# Side-chain replacements in a minibinder for sigma-70

The target is RNA polymerase subunit sigma-70 from Gammaproteobacteria.

Target sequence: MEQAKIELLVMDAKQADEQAFTLLFQHFNPGLLRFAYKISKNEQLTHDAVQNAWIKITKSLKNLQDPRAFKSWAYQATRWQTLDLVKQQAKESALQVDEPVEALAQVKNENDGLLLHHINELPDIDKHTIHLFYLEQMSLQEVSLVLEIPIGTVKSRLNRARKLLKQKIAKVN

Starting binder: MNKKKKEKDRLYKMALELIVKVMELVEQGEMTPKQGRMLFKYLIEIAKNGNEEKLEKFESILQ

A model of the two together, with the target as the first chain:
Amino acid sequence: MEQAKIELLVMDAKQADEQAFTLLFQHFNPGLLRFAYKISKNEQLTHDAVQNAWIKITKSLKNLQDPRAFKSWAYQATRWQTLDLVKQQAKESALQVDEPVEALAQVKNENDGLLLHHINELPDIDKHTIHLFYLEQMSLQEVSLVLEIPIGTVKSRLNRARKLLKQKIAKVN
Amino acid sequence: MNKKKKEKDRLYKMALELIVKVMELVEQGEMTPKQGRMLFKYLIEIAKNGNEEKLEKFESILQ
């Protein structure tokens, strides 16, 4: 879907056009799920976070000044909701230390994540920056808005991520 | 003797080297961000499928 189409859909959705909002949802929801999963590594948390993000988006859409910012704004909302739920789950898990934790996607991630293993081992800051820029195809400005950091910091995190990955490759030697 | 594991590790190392090279070219301005993002995603897909032939082709191109 072209950016001009997205902007028109955002303008229509701000006017309570239900079909325009549905098309925005269908277009962006897969990426929001991918990003929330990159943060949480938990399918149940991912679903809940993205659902909460859409509720917030629905309530606040009329206040979005620039339709061009919808993508970064939606990912930012998703990031906030995901981090909140991850934090809440971490508190609950600490209270139940002696209970076993079942990893629902453990076998699946082992097979698919072997290449991405080194990317997934990066500090969260660097990992999320690579994901947004390279995997979600965001501009430096869009990543800056999602992560709420200056563009210069986005550039330095991408550079650091590259250096860390290069170091990991050298150790495989 | 883990020949299958050793071959798999070699392919993953090759893919990561190519990904790091792509990131480097984008950072230096020798490759556009759009090209870099497309290749980054494509290299992950090739490596995930175990396609050594395509990885070797990209290695010779990107050097």
């Amino acid at each position: 879907m072209e950016q001009a189409k997205i902007e028109l859909l955002v303008m229509d959705a701000k006017q309570a056009d239900e079909q325009a909002f549905t098309l925005l949802f269908q277009h962006f929801n897969p990426g929001l799920l991918r990003f929330a999963y990159k943060i949480s590594k938990n399918e149940q948390l991912t679903h809940d976070a993205v659902q909460n993000a859409w509720i917030k988006i629905t309530k606040s859409l009329k206040n979005l000044q620039d339709p061009r910012a919808f993508k970064s704004w939606a990912y930012q909302a998703t990031r906030w909701q995901t981090l909140d739920l991850v934090k809440q789950q971490a508190k609950e898990s600490a209270l139940q230390v002696d209970e076993p934790v079942e990893a629902l996607a453990q076998v699946k991630n082992e097979n698919d994540g072997l290449l991405l293993h080194h990317i997934n081992e990066l500090p969260d800051i660097d990992k999320h920056t690579i994901h947004l820029f390279y995997l979600e195809q965001m501009s430096l400005q869009e990543v800056s808005l999602v992560l709420e950091i200056p563009i210069g910091t986005v550039k330095s995190r991408l550079n650091r991520a590259r250096k860390l990955l290069k170091q990991k490759i050298a150790k495989v030697n | 003797m883990n020949k299958k594991k050793k071959e798999k590790d070699r392919l993953y190392k090759m893919a990561l080297e190519l990904i790091v090279k792509v990131m480097e070219l984008v950072e230096q301005g020798e490759m556009t961000p759009k090209q870099g993002r497309m290749l980054f995603k494509y290299l992950i897909e090739i490596a995930k499928n175990g396609n050594e032939e395509k990885l070797e082709k990209f290695e010779s191109i990107l050097q």

All structures and binding outcomes here are computed predictions, not laboratory measurements.

Round 1. The starting binder is our working design, and its Glu17, on the first helix, rests against target Ile169. Would switching to Glu17→Gln give us a better binder? Result: no, the prediction is a sideways move. Gln17 keeps that contact, so the negative charge seems unimportant here.

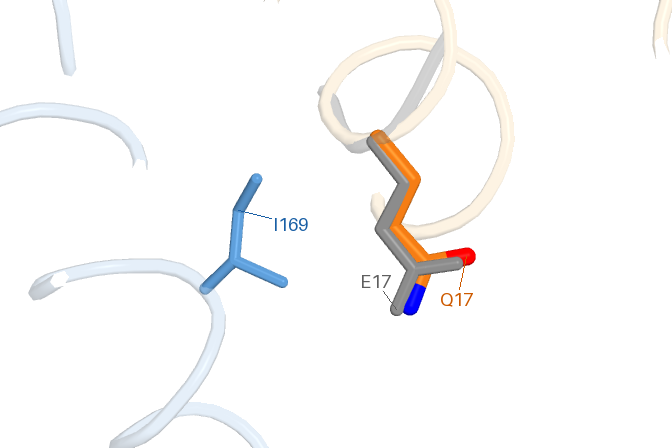
Glu17→Gln beside target Ile169, with the old side chain gray, the new one orange and target residues blue. Each close-up shows one of several predicted models, with close polar atoms joined by dashes; the text goes by what most predictions agree on, which may be fewer bonds.

Round 2. Binder Leu16 lies against target Leu115, His118 and Ile169, while Lys48, on the second helix, touches target Asp112. What should we expect from Leu16→Phe with Lys48→Glu? Result: binding is likely comparable to the working design's. Phe16 adds target Leu165, while Glu48 leaves Asp112 and grazes Leu116. The hydrophobic patch apparently has room for a ring, though the two effects could offset each other.

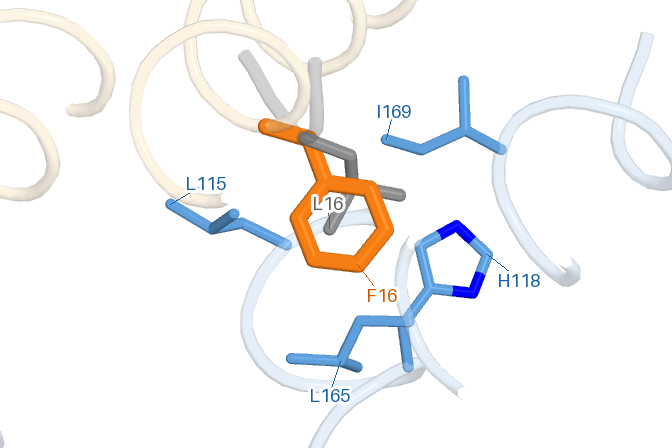
Leu16→Phe with target Leu115, His118, Leu165 and Ile169.

Round 3. Would Glu17→Ala, shortening the side chain that meets target Ile169, make the binder hold any differently? Result: no, essentially no differently in the model. Ala17 hardly reaches Ile169, suggesting that this contact contributes little.

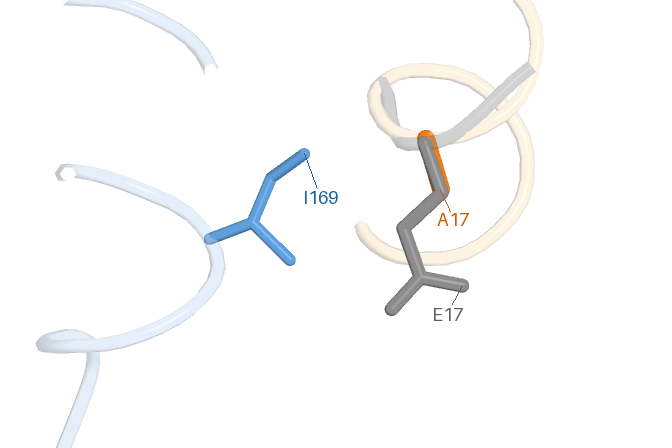
Glu17→Ala next to target Ile169.

Round 4. On the second helix, binder Arg37 lies against target Phe133, Tyr134 and Gln137, hydrogen bonding to the last one's backbone. Is binding preserved, improved or reduced after Arg37→Ala? Result: predicted binding is preserved. Ala37 still meets Tyr134 and Gln137, and the lost hydrogen bond looks dispensable, perhaps because water can replace it.

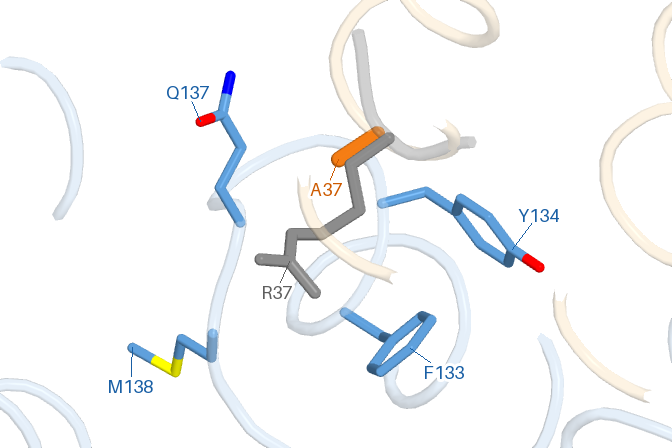
Arg37→Ala with target Phe133, Tyr134, Gln137 and Met138.

Round 5. Binder Val26 only brushes target Tyr134, which Arg37 also contacts. Does Val26→Tyr with Arg37→Val raise, lower or preserve binding? Result: it lowers predicted binding sharply. No reliable bound arrangement emerges. Since position 37 tolerates alanine, crowding by the bulky Tyr26 is a reasonable suspect, but neither replacement is tested alone.

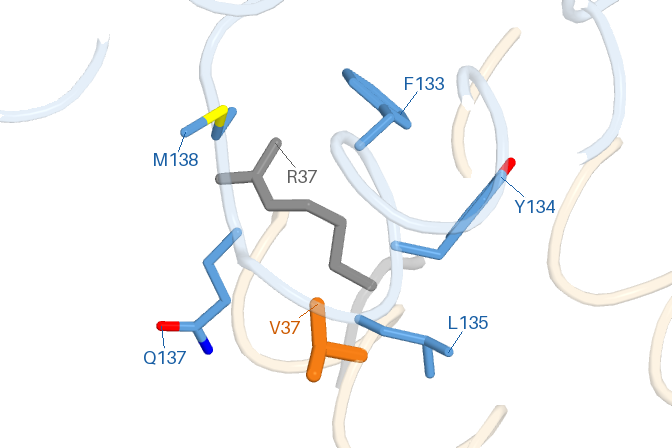
Arg37→Val with target Phe133, Tyr134, Leu135, Gln137 and Met138.

Round 6. Binder Lys8 has no steady partner, and Lys41 just grazes target Leu135 and Gln137. Would Lys8→Gly with Lys41→Gly improve on the working design? Result: no, the model rates them about level. Neither glycine holds a target contact. Glycine tends to destabilize helices, but these lysines apparently offer little to lose.

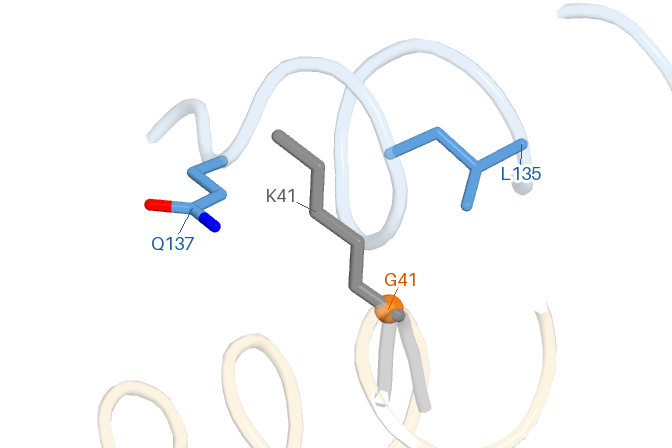
Lys41→Gly near target Leu135 and Gln137.

Round 7. Binder Gly36 sits at the fringe of target Tyr134, next to Arg37 and its contacts with target Phe133, Tyr134 and Gln137. What is the outlook for Gly36→Phe with Arg37→Tyr? Result: probably much the same binding. Phe36 meets Tyr134, and Tyr37 meets target Leu135 and Gln137. Binder Leu16, Val20 and Phe40 each lose a contact, so gains and losses may cancel.

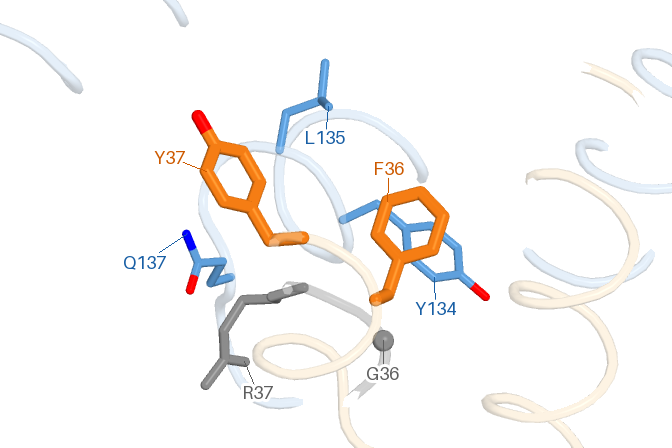
Gly36→Phe and Arg37→Tyr with target Tyr134, Leu135 and Gln137, the old binder laid onto the new pose.

Round 8. Binder Phe40 nestles among target Ile119, Ile130, Tyr134 and Leu135, and Ala47 touches target Leu115. Would Phe40→Met with Ala47→Met change the grip? Result: yes, it is predicted to weaken. Met40 retains only Tyr134, and Met47 loses Leu115. A flexible chain may fill this hydrophobic pocket less well than a ring, although either replacement could be responsible.

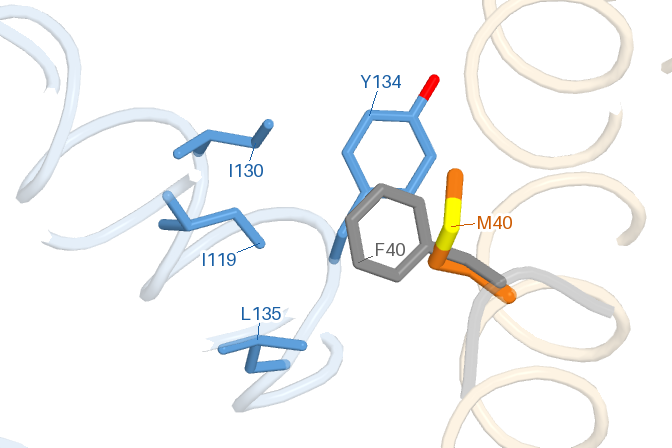
Phe40→Met among target Ile119, Ile130, Tyr134 and Leu135.

Round 9. Binder Arg37 contacts target Phe133, Tyr134 and Gln137, while Asn51 sits in a loop without a steady partner. Does binding hold, rise or fall with Arg37→Ile and Asn51→Asp? Result: it holds in the model. Ile37 keeps those neighbors without the hydrogen bond, and Asp51 stays unengaged. Position 37 again seems not to need a charge.

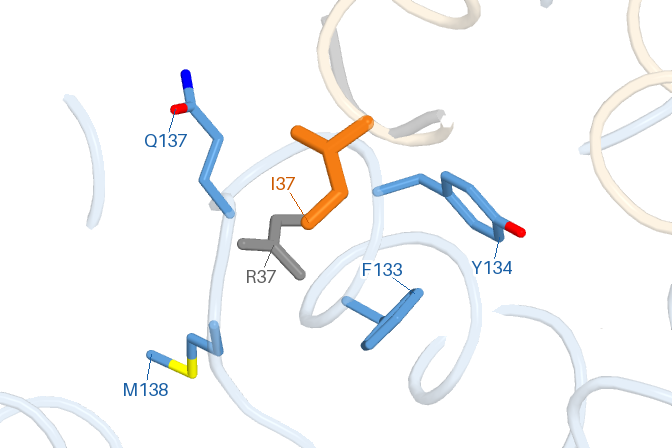
Arg37→Ile with target Phe133, Tyr134, Gln137 and Met138.

Round 10. Binder Glu27 touches target Asn159 and forms a salt bridge with Arg162, while Gly36 lightly meets target Tyr134. Which way do Glu27→Met and Gly36→Ser move binding? Result: far down, by prediction. The model finds no convincing complex. Methionine cannot form the salt bridge, a plausible cause given that position 36 accepted phenylalanine in round 7, but serine's part is not isolated.

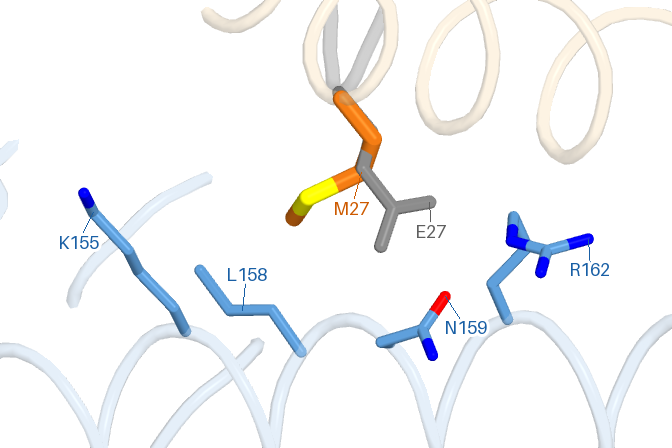
Glu27→Met with target Lys155, Leu158, Asn159 and Arg162.

Round 11. Binder Lys8 makes no lasting contact with the target. Would adopting Lys8→Ile be an upgrade? Result: no, computed binding stays about level. Ile8 finds no steady partner either, and a hydrophobic side chain presumably gains little without a surface to cover.

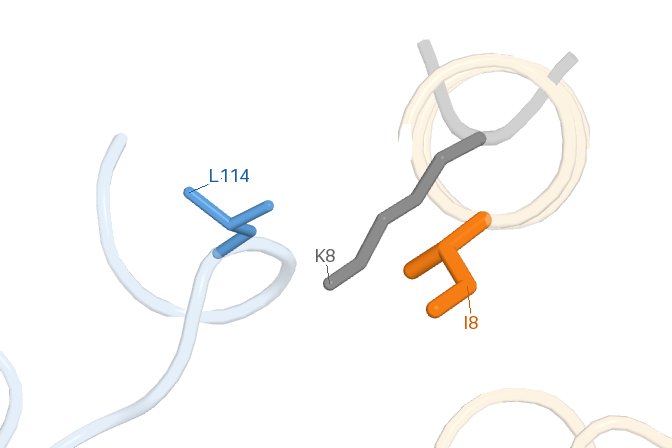
Lys8→Ile shown with target Leu114.

Round 12. Binder Lys48 touches target Asp112. How should Lys48→Gln compare with the working design? Result: likely on a par. Gln48 gives up Asp112 and only skims target Asn111 and Leu116, suggesting that the pairing of opposite charges is worth little.

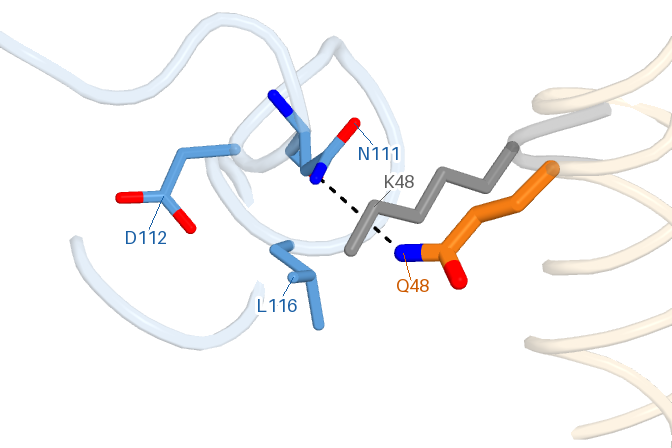
Lys48→Gln near target Asn111, Asp112 and Leu116.

Round 13. Binder Met23, on the first helix, fits between target Ile130, Tyr134 and Arg162. Would Met23→Tyr alter binding? Result: yes, it is predicted to be much weaker. No trustworthy pose remains. Methionine can bend into a confined space, whereas a rigid ring with a polar tip probably cannot be accommodated.

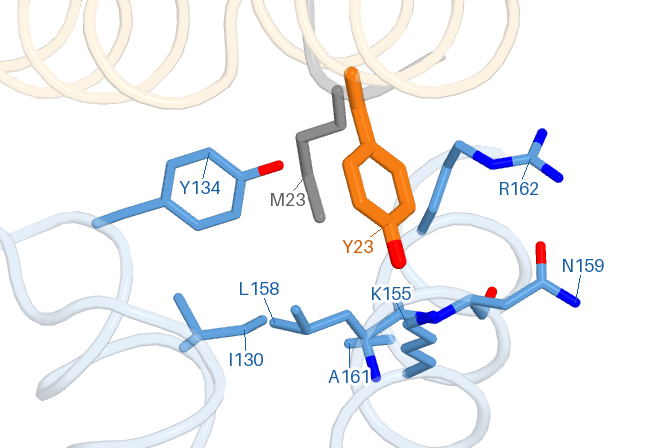
Met23→Tyr with nearby target residues including Ile130, Tyr134 and Arg162.

Round 14. Binder Phe40 occupies the pocket of target Ile119, Ile130, Tyr134 and Leu135, while Leu43 has no steady target contact. Is binding kept, improved or reduced by Phe40→Trp with Leu43→Phe? Result: modelled binding is reduced. Trp40 loses Leu135, binder Ile44 loses target Leu116, and Phe43 stays off the target. The larger ring may fit poorly, or Phe43 may disturb the binder's own packing.

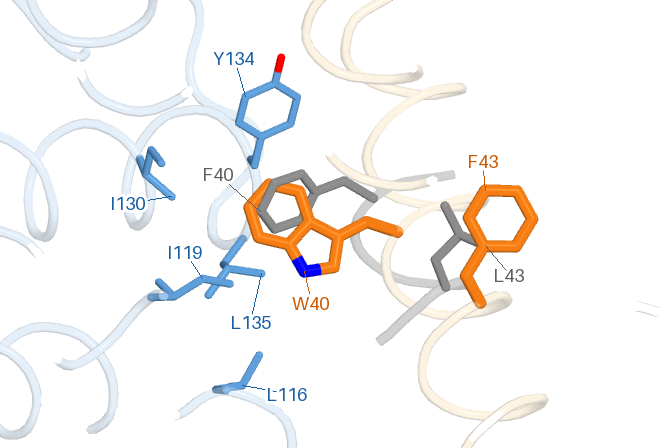
Phe40→Trp and Leu43→Phe with target Leu116, Ile119, Ile130, Tyr134 and Leu135.

Round 15. Binder Lys8 is unengaged, and Lys13 lies along target Ile169 and Val172. Do Lys8→Glu and Lys13→His strengthen, weaken or maintain binding? Result: they are expected to maintain it. His13 keeps both partners and Glu8 finds none, so neither positive charge appears essential.

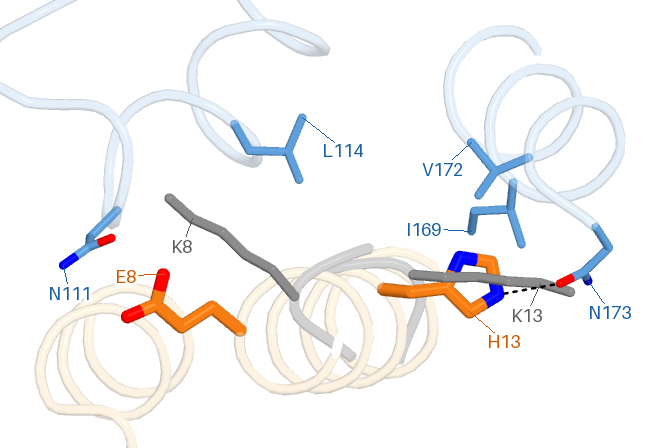
Lys8→Glu and Lys13→His with target residues including Leu114, Ile169 and Val172.

Round 16. On the second helix, binder Ile44 rests on target Leu115 and Leu116. Would Ile44→Met make a better working design? Result: no, it is a lateral change in the prediction. Met44 additionally reaches target Ile119 and Leu135. The wider contact does not explain the flat outcome, though immobilizing a flexible chain may carry a cost.

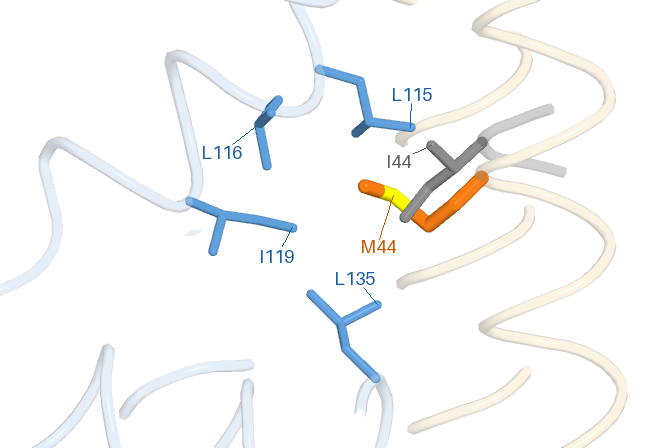
Ile44→Met with target Leu115, Leu116, Ile119 and Leu135.

Round 17. Binder Asp9, on the first helix, has no steady partner, and Lys48 touches target Asp112. What should Asp9→Asn with Lys48→Asp do? Result: binding is likely improved, and both replacements enter the working design. Asn9 lightly meets target Leu114, Val172 and Asn173, Asp48 skims target Gly113 through Leu116, and binder Leu16 gains target Leu165 and Lys168. A short carboxylate may suit the backbone at the start of the target helix. Glutamate and glutamine at 48 brought no gain, so length could matter, but the credit may equally belong to Asn9.

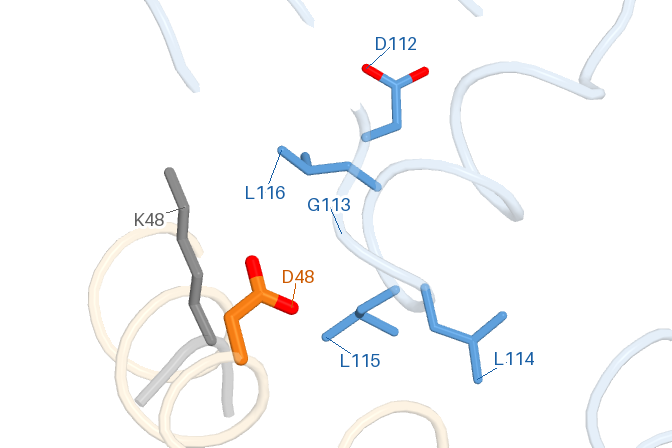
Lys48→Asp beside target Asp112, Gly113, Leu114, Leu115 and Leu116.

Round 18. In the updated working design, binder Tyr12 leans on target Leu114. Would Tyr12→Ile make any difference to binding? Result: yes, it is predicted to be stronger, and Ile12 is carried forward. It keeps Leu114 and adds target His118 and Val172. Binder Lys8, Asn9 and Ala15 also gain contacts, though Leu16 and Val20 each shed one. The compact side chain probably lets this end of the helix settle closer.

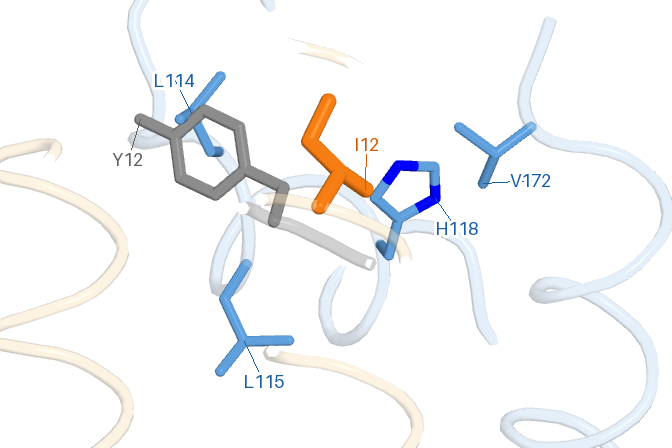
Tyr12→Ile with target Leu114, Leu115, His118 and Val172.

Round 19. Binder Lys13 touches target Ile169 and Val172, while Arg37 now hydrogen bonds to the backbone of target Phe133 and Met138. Is binding preserved, improved or reduced following Lys13→Arg with Arg37→Lys? Result: preserved in the model, so the working design stays. Arg13 keeps only Val172, and Lys37 retains its packing and the Met138 bond. Both positions seem tolerant of a similar side chain.

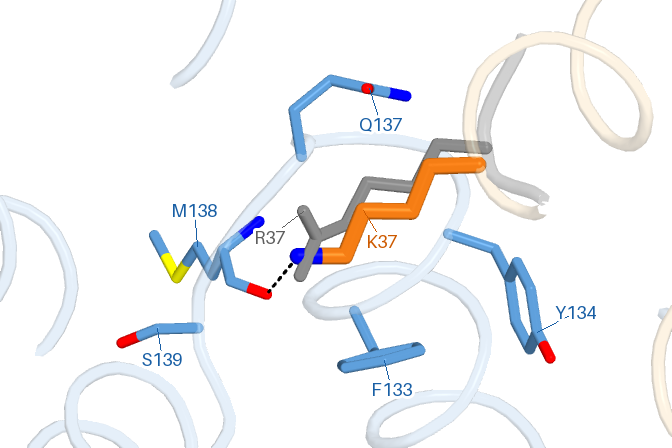
Arg37→Lys with target Phe133, Tyr134, Gln137, Met138 and Ser139.

The best design overall comes from round 18 and carries Asp9→Asn, Tyr12→Ile and Lys48→Asp. It is predicted to bind far better than the starting binder, with a confidently modelled interface.

Final binder: MNKKKKEKNRLIKMALELIVKVMELVEQGEMTPKQGRMLFKYLIEIADNGNEEKLEKFESILQ

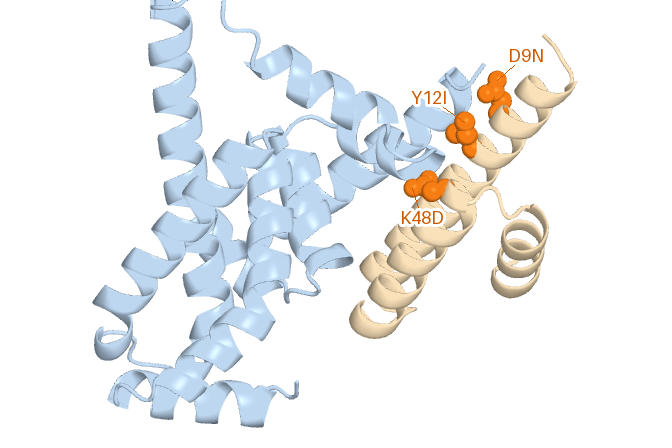
The final complex, with the target pale blue, the binder pale orange and side chains that differ from the start as orange spheres.

So what does this target want? The predictions favor well-fitted hydrophobic side chains: binder Met23 between target Ile130, Tyr134 and Arg162, Phe40 in the adjoining pocket, and a compact Ile12 against target Leu114, His118 and Val172. Binder Leu16, Ile44 and Ala47 cover target Leu115, while Val20 meets target Leu165 and Lys166.

Around this core, they favor keeping binder Glu27 opposite target Arg162, and pairing Asn9 with Asp48. In the final model, Asn9 hydrogen bonds to the backbone of target Asn173, and Asp48 to that of Leu114 and Leu115. Binder positions 8, 13, 17 and 37 accept varied side chains, and extra contacts alone do not guarantee a gain.

The clearest thing to avoid is tyrosine at binder position 23. The predictions also argue for caution over replacing Phe40, removing the acid at 27 or adding bulk at 26, although each of those warnings comes from paired replacements.